# A nanobody against a bacterial anti-sigma factor antagonist

Let's begin with the surface our nanobody covers: a mostly helical patch on a bacterial anti-sigma factor antagonist, where greasy leucines and methionines lie beside positively charged side chains. Every structure and binding effect here is computed, not measured.

Target: MEMTILRRNDRNGVVVAFLKGIVDGESAQMFEKKIIDLIAQEDKFFIINMSETEYITSAGLRSFLVIGKLLRGRRGRIAVSNFNESVGEVFKMMNFDSLFAMYTTEEEALGAICSPGPETTVY

Starting nanobody: EVQLVESGGGLVQAGGSLRLFCAASGFTVSSYWMAWLRQAPGKRREWVALIDDFDLTVYADSVKDRFTISRDNAKNTVSLQMNSLKPEDTAIYFCARVKDLKYDLWGQGTQVTVSS

The predicted pose of the binder on its target:
Amino acid sequence: MEMTILRRNDRNGVVVAFLKGIVDGESAQMFEKKIIDLIAQEDKFFIINMSETEYITSAGLRSFLVIGKLLRGRRGRIAVSNFNESVGEVFKMMNFDSLFAMYTTEEEALGAICSPGPETTVY
Amino acid sequence: EVQLVESGGGLVQAGGSLRLFCAASGFTVSSYWMAWLRQAPGKRREWVALIDDFDLTVYADSVKDRFTISRDNAKNTVSLQMNSLKPEDTAIYFCARVKDLKYDLWGQGTQVTVSS
């Protein structure tokens, strides 16, 4: 698996991660660790572009759960875009479309995940 | 031979609590991801809580901090503690096993009704 990280500074610093190949055992762990490191550096909004992802294993899916749980605690979000039918079917059959925002394209995900501008939220 | 049986449902006033149990036979719950899902009338089935094979727990936003999923390996059961119940929690609750990235085994469901 190859992973590329891109920050969209024109979109309030949303992080876009590209996963190429198969998300399995060690590659899922590498993906998870990298995103957790970015969360620790105060990134809150992530789009996982899966346009070159062939399929995802249970280890890969677990990494999404770990990341989602961490982001929820920090009022962040993770979305998935450009998934193939195999990946999309896994998320749908597991009812994970209620946990993770799923979009056909990265641009749709960017439009939905980004705030129009900075806002102060009282918690 | 493999089977999940839910219990513990019933009628409860808003603000009350219930504990659901899921008894497994024919397999070991600690070897699988296990989940609770629910379905209200006229709505699609929604995911509520999941416990993986390493005790990672994940919850839907609507139940976070009110519901707790747990596993008792000695009794081979999964349970869902539901606190601060609201009328919108009214649904049939299903226990399910995850195998090969799908829910491959379901219980019959147990009704939870929360009155205002």

Numbering runs sequentially along each chain, without an antibody scheme. At the outset, the binder's Trp33 in CDR1 rests on target Leu61, Arg62, Leu65 and Met94. CDR2 follows the helix from target Arg62 to Arg72, while CDR3 covers target Val90 and Met94. Mutations always belong to the binder, and each variant is compared with the parent sequence, the best design so far.

## Phe54→Arg

After Phe54→Arg, the binder is predicted to hold the target far more tightly than the parent sequence does. In CDR2, phenylalanine only grazed target Arg62, whereas arginine lies against it. Arginines can stack despite their like charges, though that hardly explains so large a gain. We carry this mutation forward.

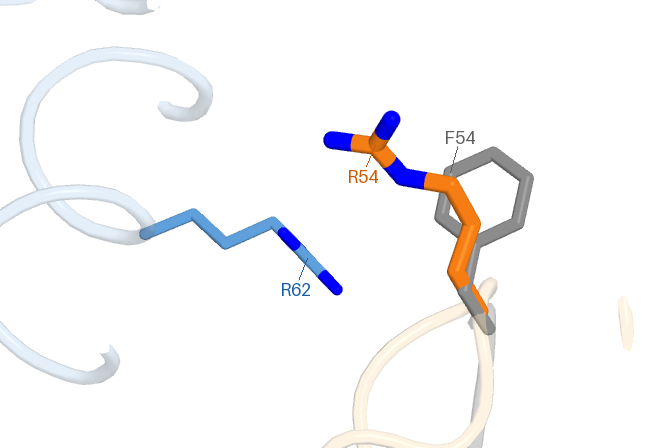
Phe54→Arg beside target Arg62, with the old side chain gray, the new one orange and target residues blue. Throughout, dashed lines are the polar contacts of just the one model drawn; some don't hold up in repeat predictions, and the text doesn't count them.

## Arg54→Glu/Lys99→Leu/Lys102→Gln

The complex bearing Arg54→Glu/Lys99→Leu/Lys102→Gln is expected to be looser than with the parent sequence. Glu54 forms a salt bridge with target Arg62. In CDR3, Gln102 settles on target Met93, and position 99 still makes no lasting contact. These favorable-looking contacts leave the decline unexplained.

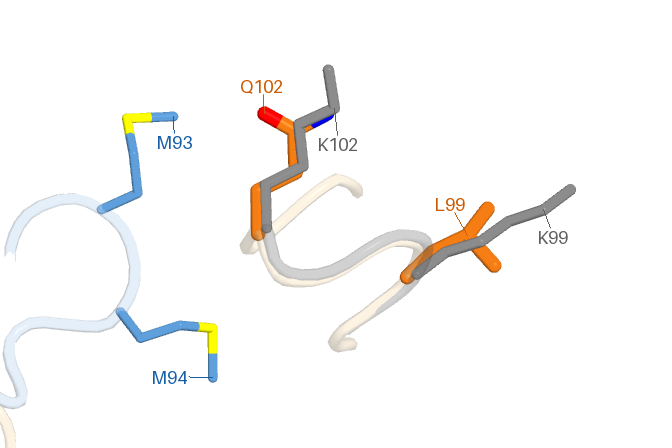
Lys102→Gln and Lys99→Leu, with target Met93 and Met94.

## Leu56→Val/Val58→Leu/Lys102→Ile

With Leu56→Val/Val58→Leu/Lys102→Ile in place, the model suggests much poorer binding. Binder Leu56 had covered target Arg62, Leu65 and Val66, but the shorter valine only brushes target Ser58. The binder shifts, its Leu58 lands on target Ser58, Leu61 and Arg62, and Trp33 loses most of its seat. Ile102 contributes little contact.

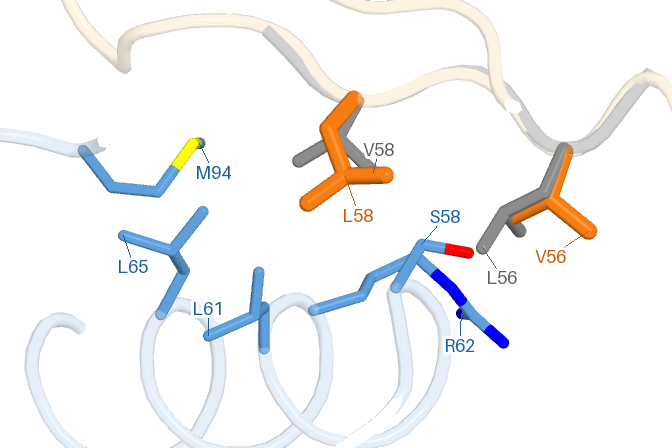
Val58→Leu and Leu56→Val near target Ser58, Leu61, Arg62 and Leu65, with the old binder laid onto the new pose.

## Arg54→Tyr/Leu56→Met/Leu101→Tyr

With Arg54→Tyr/Leu56→Met/Leu101→Tyr, the binder is predicted to rank far below the parent sequence. It has no reliable placement, so we cannot read new contacts. The replaced residues touched both the target's Arg62 helix and its patch around Val90, and any of the mutations could be responsible.

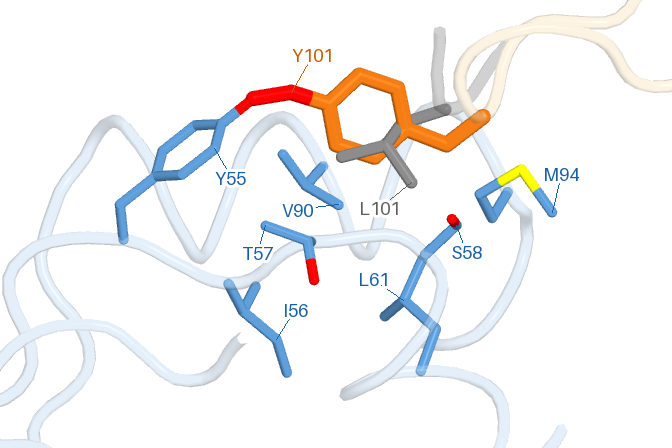
Leu101→Tyr near target Thr57, Ser58, Leu61 and Val90.

## Tyr59→Trp/Lys102→Arg/Tyr103→Arg

The set Tyr59→Trp/Lys102→Arg/Tyr103→Arg is predicted to underperform the parent sequence. Trp59 adds packing on target Lys69 and Arg72, and Arg102 leans on target Met93. But Arg103 gives up the tyrosine's packing and hydrogen bond at target Met94, which may outweigh those additions.

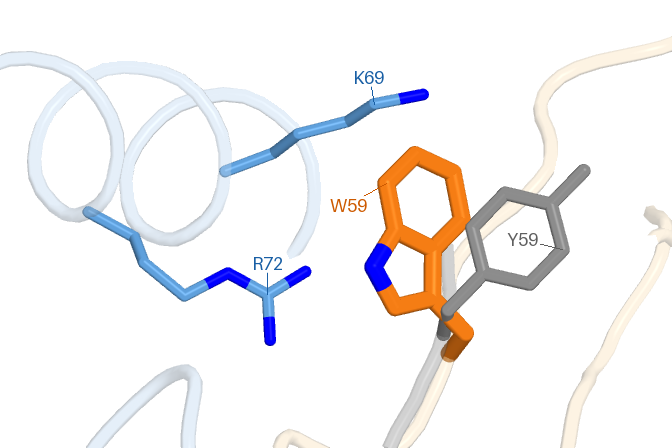
Tyr59→Trp beside target Lys69 and Arg72.

## Leu50→Tyr/Leu56→Trp/Val58→Ser

What Leu50→Tyr/Leu56→Trp/Val58→Ser produces is much weaker predicted binding. The model cannot settle on a docking arrangement. All three original CDR2 residues lay near target Leu65, so perhaps two large rings crowd that spot while serine removes greasy contact.

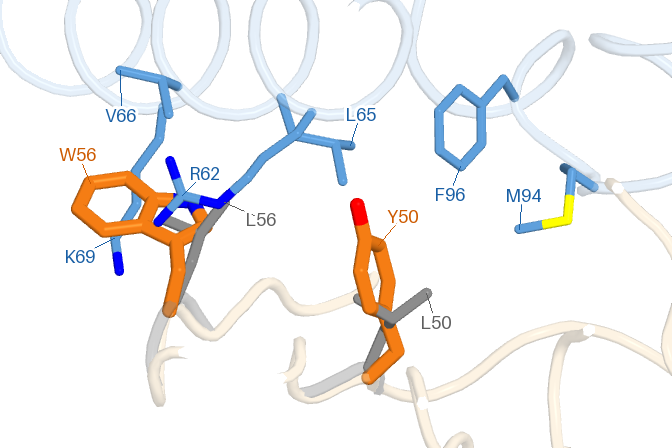
Leu56→Trp and Leu50→Tyr near target Leu65, Val66 and Met94, with the variant laid onto the earlier pose.

## Asp52→Tyr/Thr57→Asp/Lys102→Tyr

After Asp52→Tyr/Thr57→Asp/Lys102→Tyr, we expect a far looser hold than the parent sequence has. Binder Asp52 had paired with target Arg62, and binder Thr57 had hydrogen-bonded to target Lys69. The new placement is too uncertain to show what replaces those bonds.

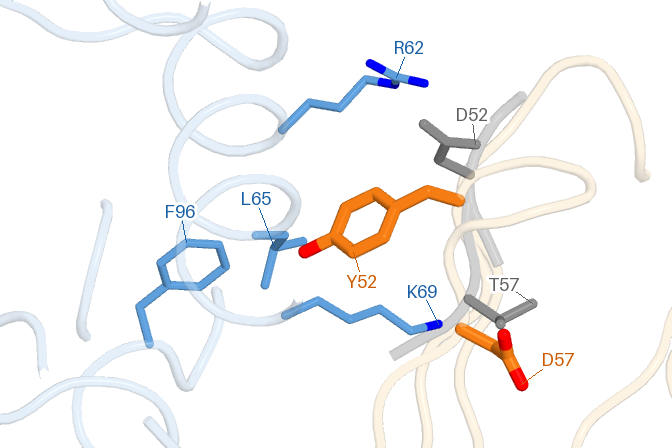
Asp52→Tyr and Thr57→Asp near target Arg62, Leu65 and Lys69.

## Leu56→Ile/Leu101→Ile/Tyr103→Asp

The modelled complex with Leu56→Ile/Leu101→Ile/Tyr103→Asp is likely much looser than with the parent sequence. Again, no dependable arrangement emerges. Isoleucine branches closer to the backbone than leucine and may fit differently, while aspartate puts a charge where a ring met target Met94.

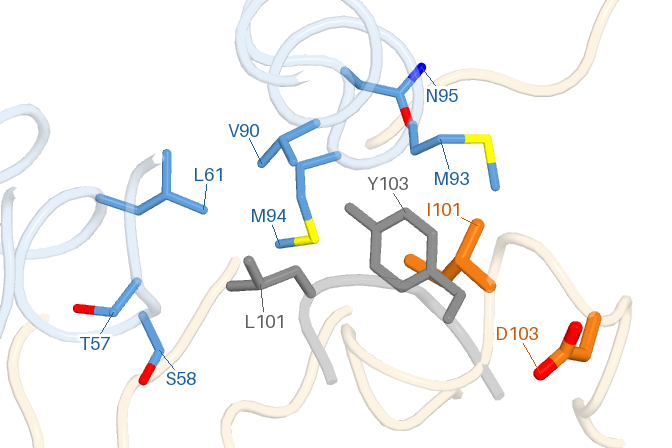
Leu101→Ile and Tyr103→Asp near target Leu61, Val90 and Met94, with the variant laid onto the earlier pose.

## Thr57→Asp/Leu101→Lys/Lys102→Arg

With Thr57→Asp/Leu101→Lys/Lys102→Arg in place, the binder is predicted to bind better. Asp57 keeps the backbone hydrogen bond to target Lys69 and adds a salt bridge. Lys101 still packs against target Thr57, Leu61 and Val90, but also hydrogen-bonds to target Tyr55 and the backbone of target Ile56. Notice how lysine offers both a greasy stem and a polar tip. Arg102 makes only glancing contact. We cannot divide the credit, and all three enter the parent sequence.

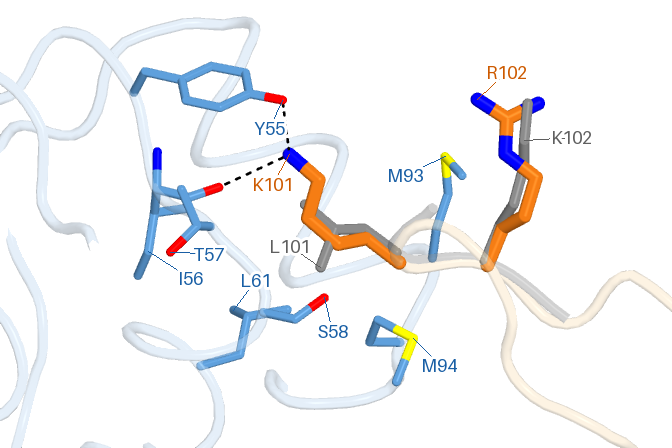
Leu101→Lys and Lys102→Arg near target Tyr55, Ile56, Met93 and Met94.

## Val98→Leu

With Val98→Leu, the binder is expected to rank below the parent sequence. Both side chains rest on target Met94 from CDR3, so the contacts say little. Valine's compact shape may simply fit better.

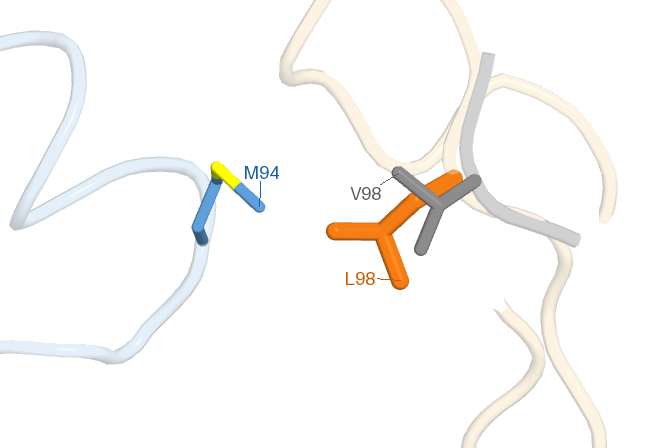
Val98→Leu against target Met94.

## Arg54→Lys/Asp57→Ser/Tyr103→Trp

The set Arg54→Lys/Asp57→Ser/Tyr103→Trp falls far short of the parent sequence in predicted binding. Lys54 loses touch with the target, Ser57 abandons target Lys69, and Trp103 moves from target Met94 to Met93. The whole binder shifts, pulling its Trp33 off target Arg62, Leu65 and Met94.

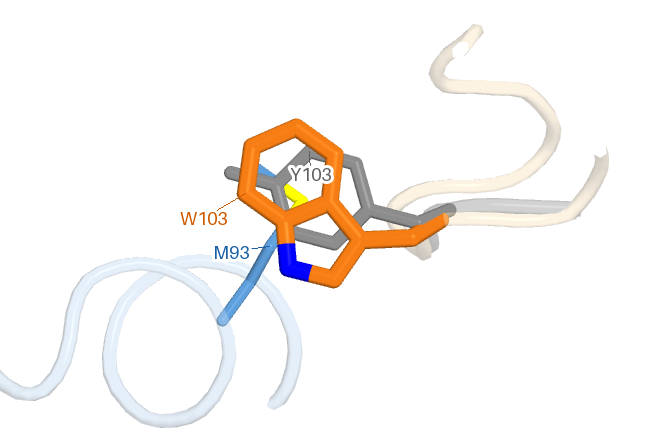
Tyr103→Trp beside target Met93, with the old binder laid onto the new pose.

## Leu50→Trp/Val98→Pro/Lys101→Leu

What Leu50→Trp/Val98→Pro/Lys101→Leu produces is much weaker computed binding. Trp50 reaches target Leu65, Met94, Phe96 and Leu99, and Pro98 stays on Met94. Yet Leu101 cannot make lysine's hydrogen bonds, and polar links to target Arg72 and Met94 also disappear. The extra greasy contact apparently does not compensate.

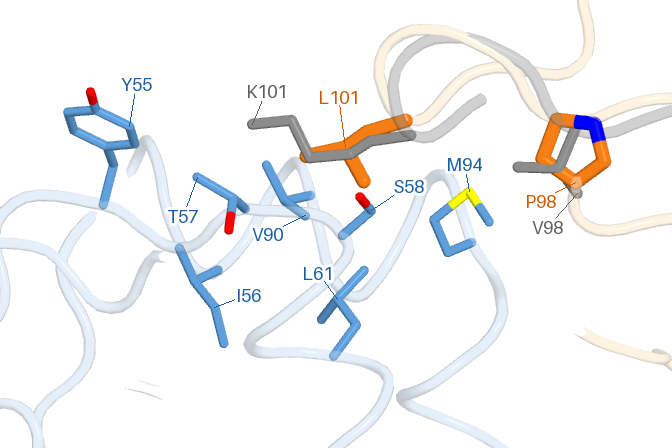
Lys101→Leu and Val98→Pro near target Tyr55, Ile56, Val90 and Met94.

## Tyr103→Met

After Tyr103→Met, the predicted hold is far looser than the parent sequence's. Tyrosine packed against target Met94 and hydrogen-bonded to its backbone, while methionine only skims target Met93, Met94 and Asn95. This lone mutation suggests that the hydroxyl-bearing ring matters.

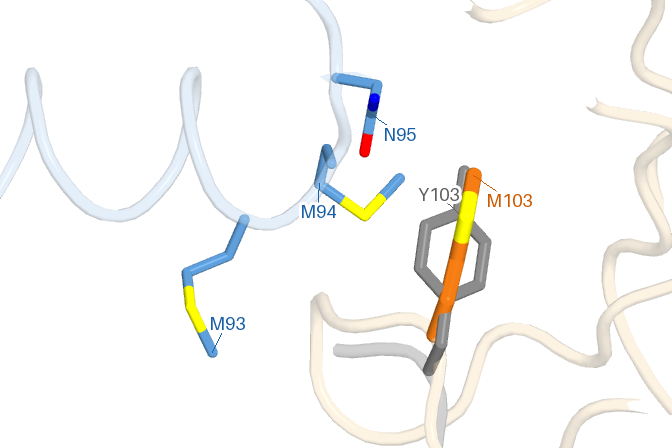
Tyr103→Met near target Met93, Met94 and Asn95.

## Leu56→Tyr

The complex bearing Leu56→Tyr is expected to be much looser than with the parent sequence. Tyrosine keeps target Val66 but trades Leu65 for Lys69, and binder Asp52 stops packing on target Arg62. Leucine's shape seems particularly suited to this stretch of helix.

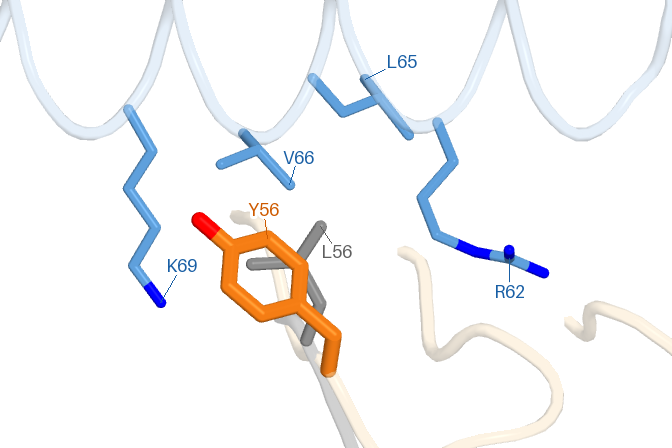
Leu56→Tyr near target Arg62, Leu65, Val66 and Lys69.

## Asp52→Phe

With Asp52→Phe in place, the binder is predicted to bind worse than the parent sequence. The ring covers target Arg62, Leu65 and Val66, and binder Asp53 takes over the salt bridge to Arg62. However, binder Arg54 comes off Arg62 and binder Leu56 comes off Leu65, suggesting that the ring displaces its neighbors.

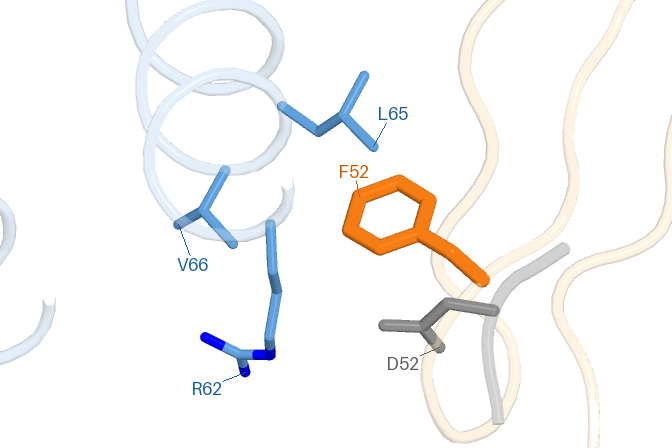
Asp52→Phe against target Arg62, Leu65 and Val66.

## Asp52→Ala/Val58→Glu/Tyr59→His

With Asp52→Ala/Val58→Glu/Tyr59→His, the binder is expected to rank above the parent sequence. Small Ala52 makes little contact, and binder Asp53 again pairs with target Arg62. Glu58 leaves target Leu65, lies along Lys69 and Leu99, and forms a salt bridge with Arg72. His59 keeps the backbone bond to Arg72.

Binder Leu50 now meets target Leu65, although Arg54 and Tyr103 lose packing. The added charge pairing may help, but no variant isolates it. We keep all three mutations.

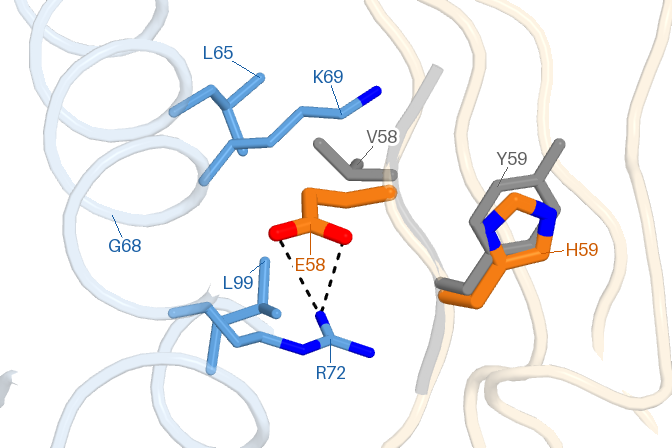
Val58→Glu and Tyr59→His near target Leu65, Lys69, Arg72 and Leu99.

## Leu50→Phe

Leu50→Phe is predicted to underperform the parent sequence by a wide margin. The ring leaves target Leu65 for Phe96 and Leu99. Tyrosine and tryptophan here also appeared in poorer variants, so this buried-looking spot may have too little room for an aromatic ring.

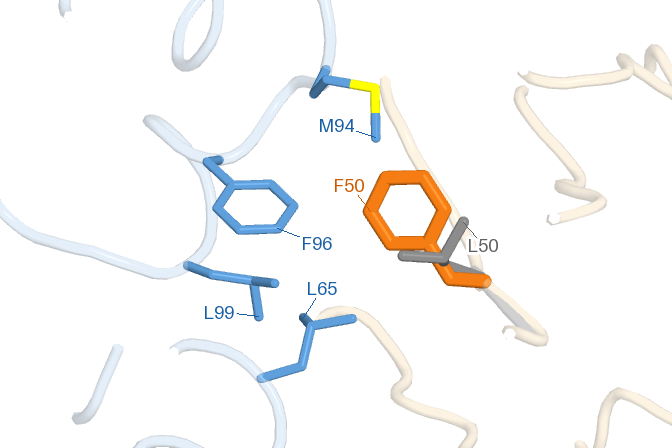
Leu50→Phe among target Leu65, Met94, Phe96 and Leu99.

## What this target wants

Our best design carries Asp52→Ala/Phe54→Arg/Thr57→Asp/Val58→Glu/Tyr59→His/Leu101→Lys/Lys102→Arg and is predicted to bind far better than the starting nanobody.

Final sequence: EVQLVESGGGLVQAGGSLRLFCAASGFTVSSYWMAWLRQAPGKRREWVALIADRDLDEHADSVKDRFTISRDNAKNTVSLQMNSLKPEDTAIYFCARVKDKRYDLWGQGTQVTVSS

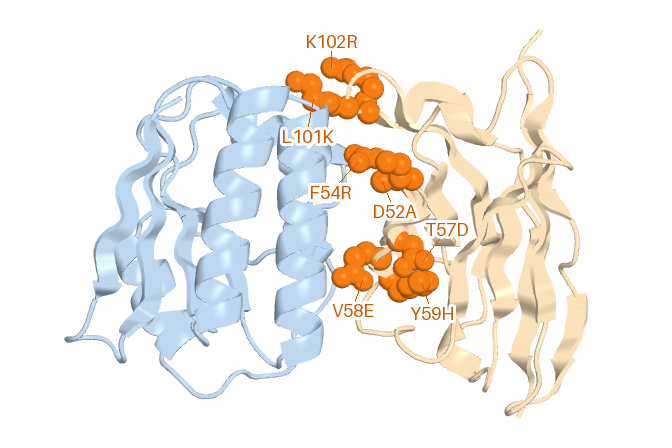
The final complex, target pale blue and binder pale orange, with side chains that differ from the start as orange spheres.

The predictions favor a closely fitted greasy center. Binder Leu50 and Leu56 cover target Leu65, and compact Val98 meets target Met94. Binder Trp33 and framework Trp47 also carry the interface, though neither was varied.

Around that center, they favor acidic binder residues facing the target's positive charges: Asp53 at Arg62, Asp57 at Lys69, and Glu58 and Asp61 at Arg72. Binder position 54 is the exception, favoring arginine for unclear reasons. In CDR3, they favor long, polar-tipped Lys101 reaching target Tyr55 and Ile56, and Tyr103, which ends up hydrogen-bonded to target Asn95. Support for the new residues at 57, 58 and 101 comes only from combined mutations.

Finally, the predictions argue against aromatic rings at binder positions 50, 52 and 56, a longer side chain at 98, and replacing Tyr103. On this surface, they reward fit and well-placed polar partners over added bulk.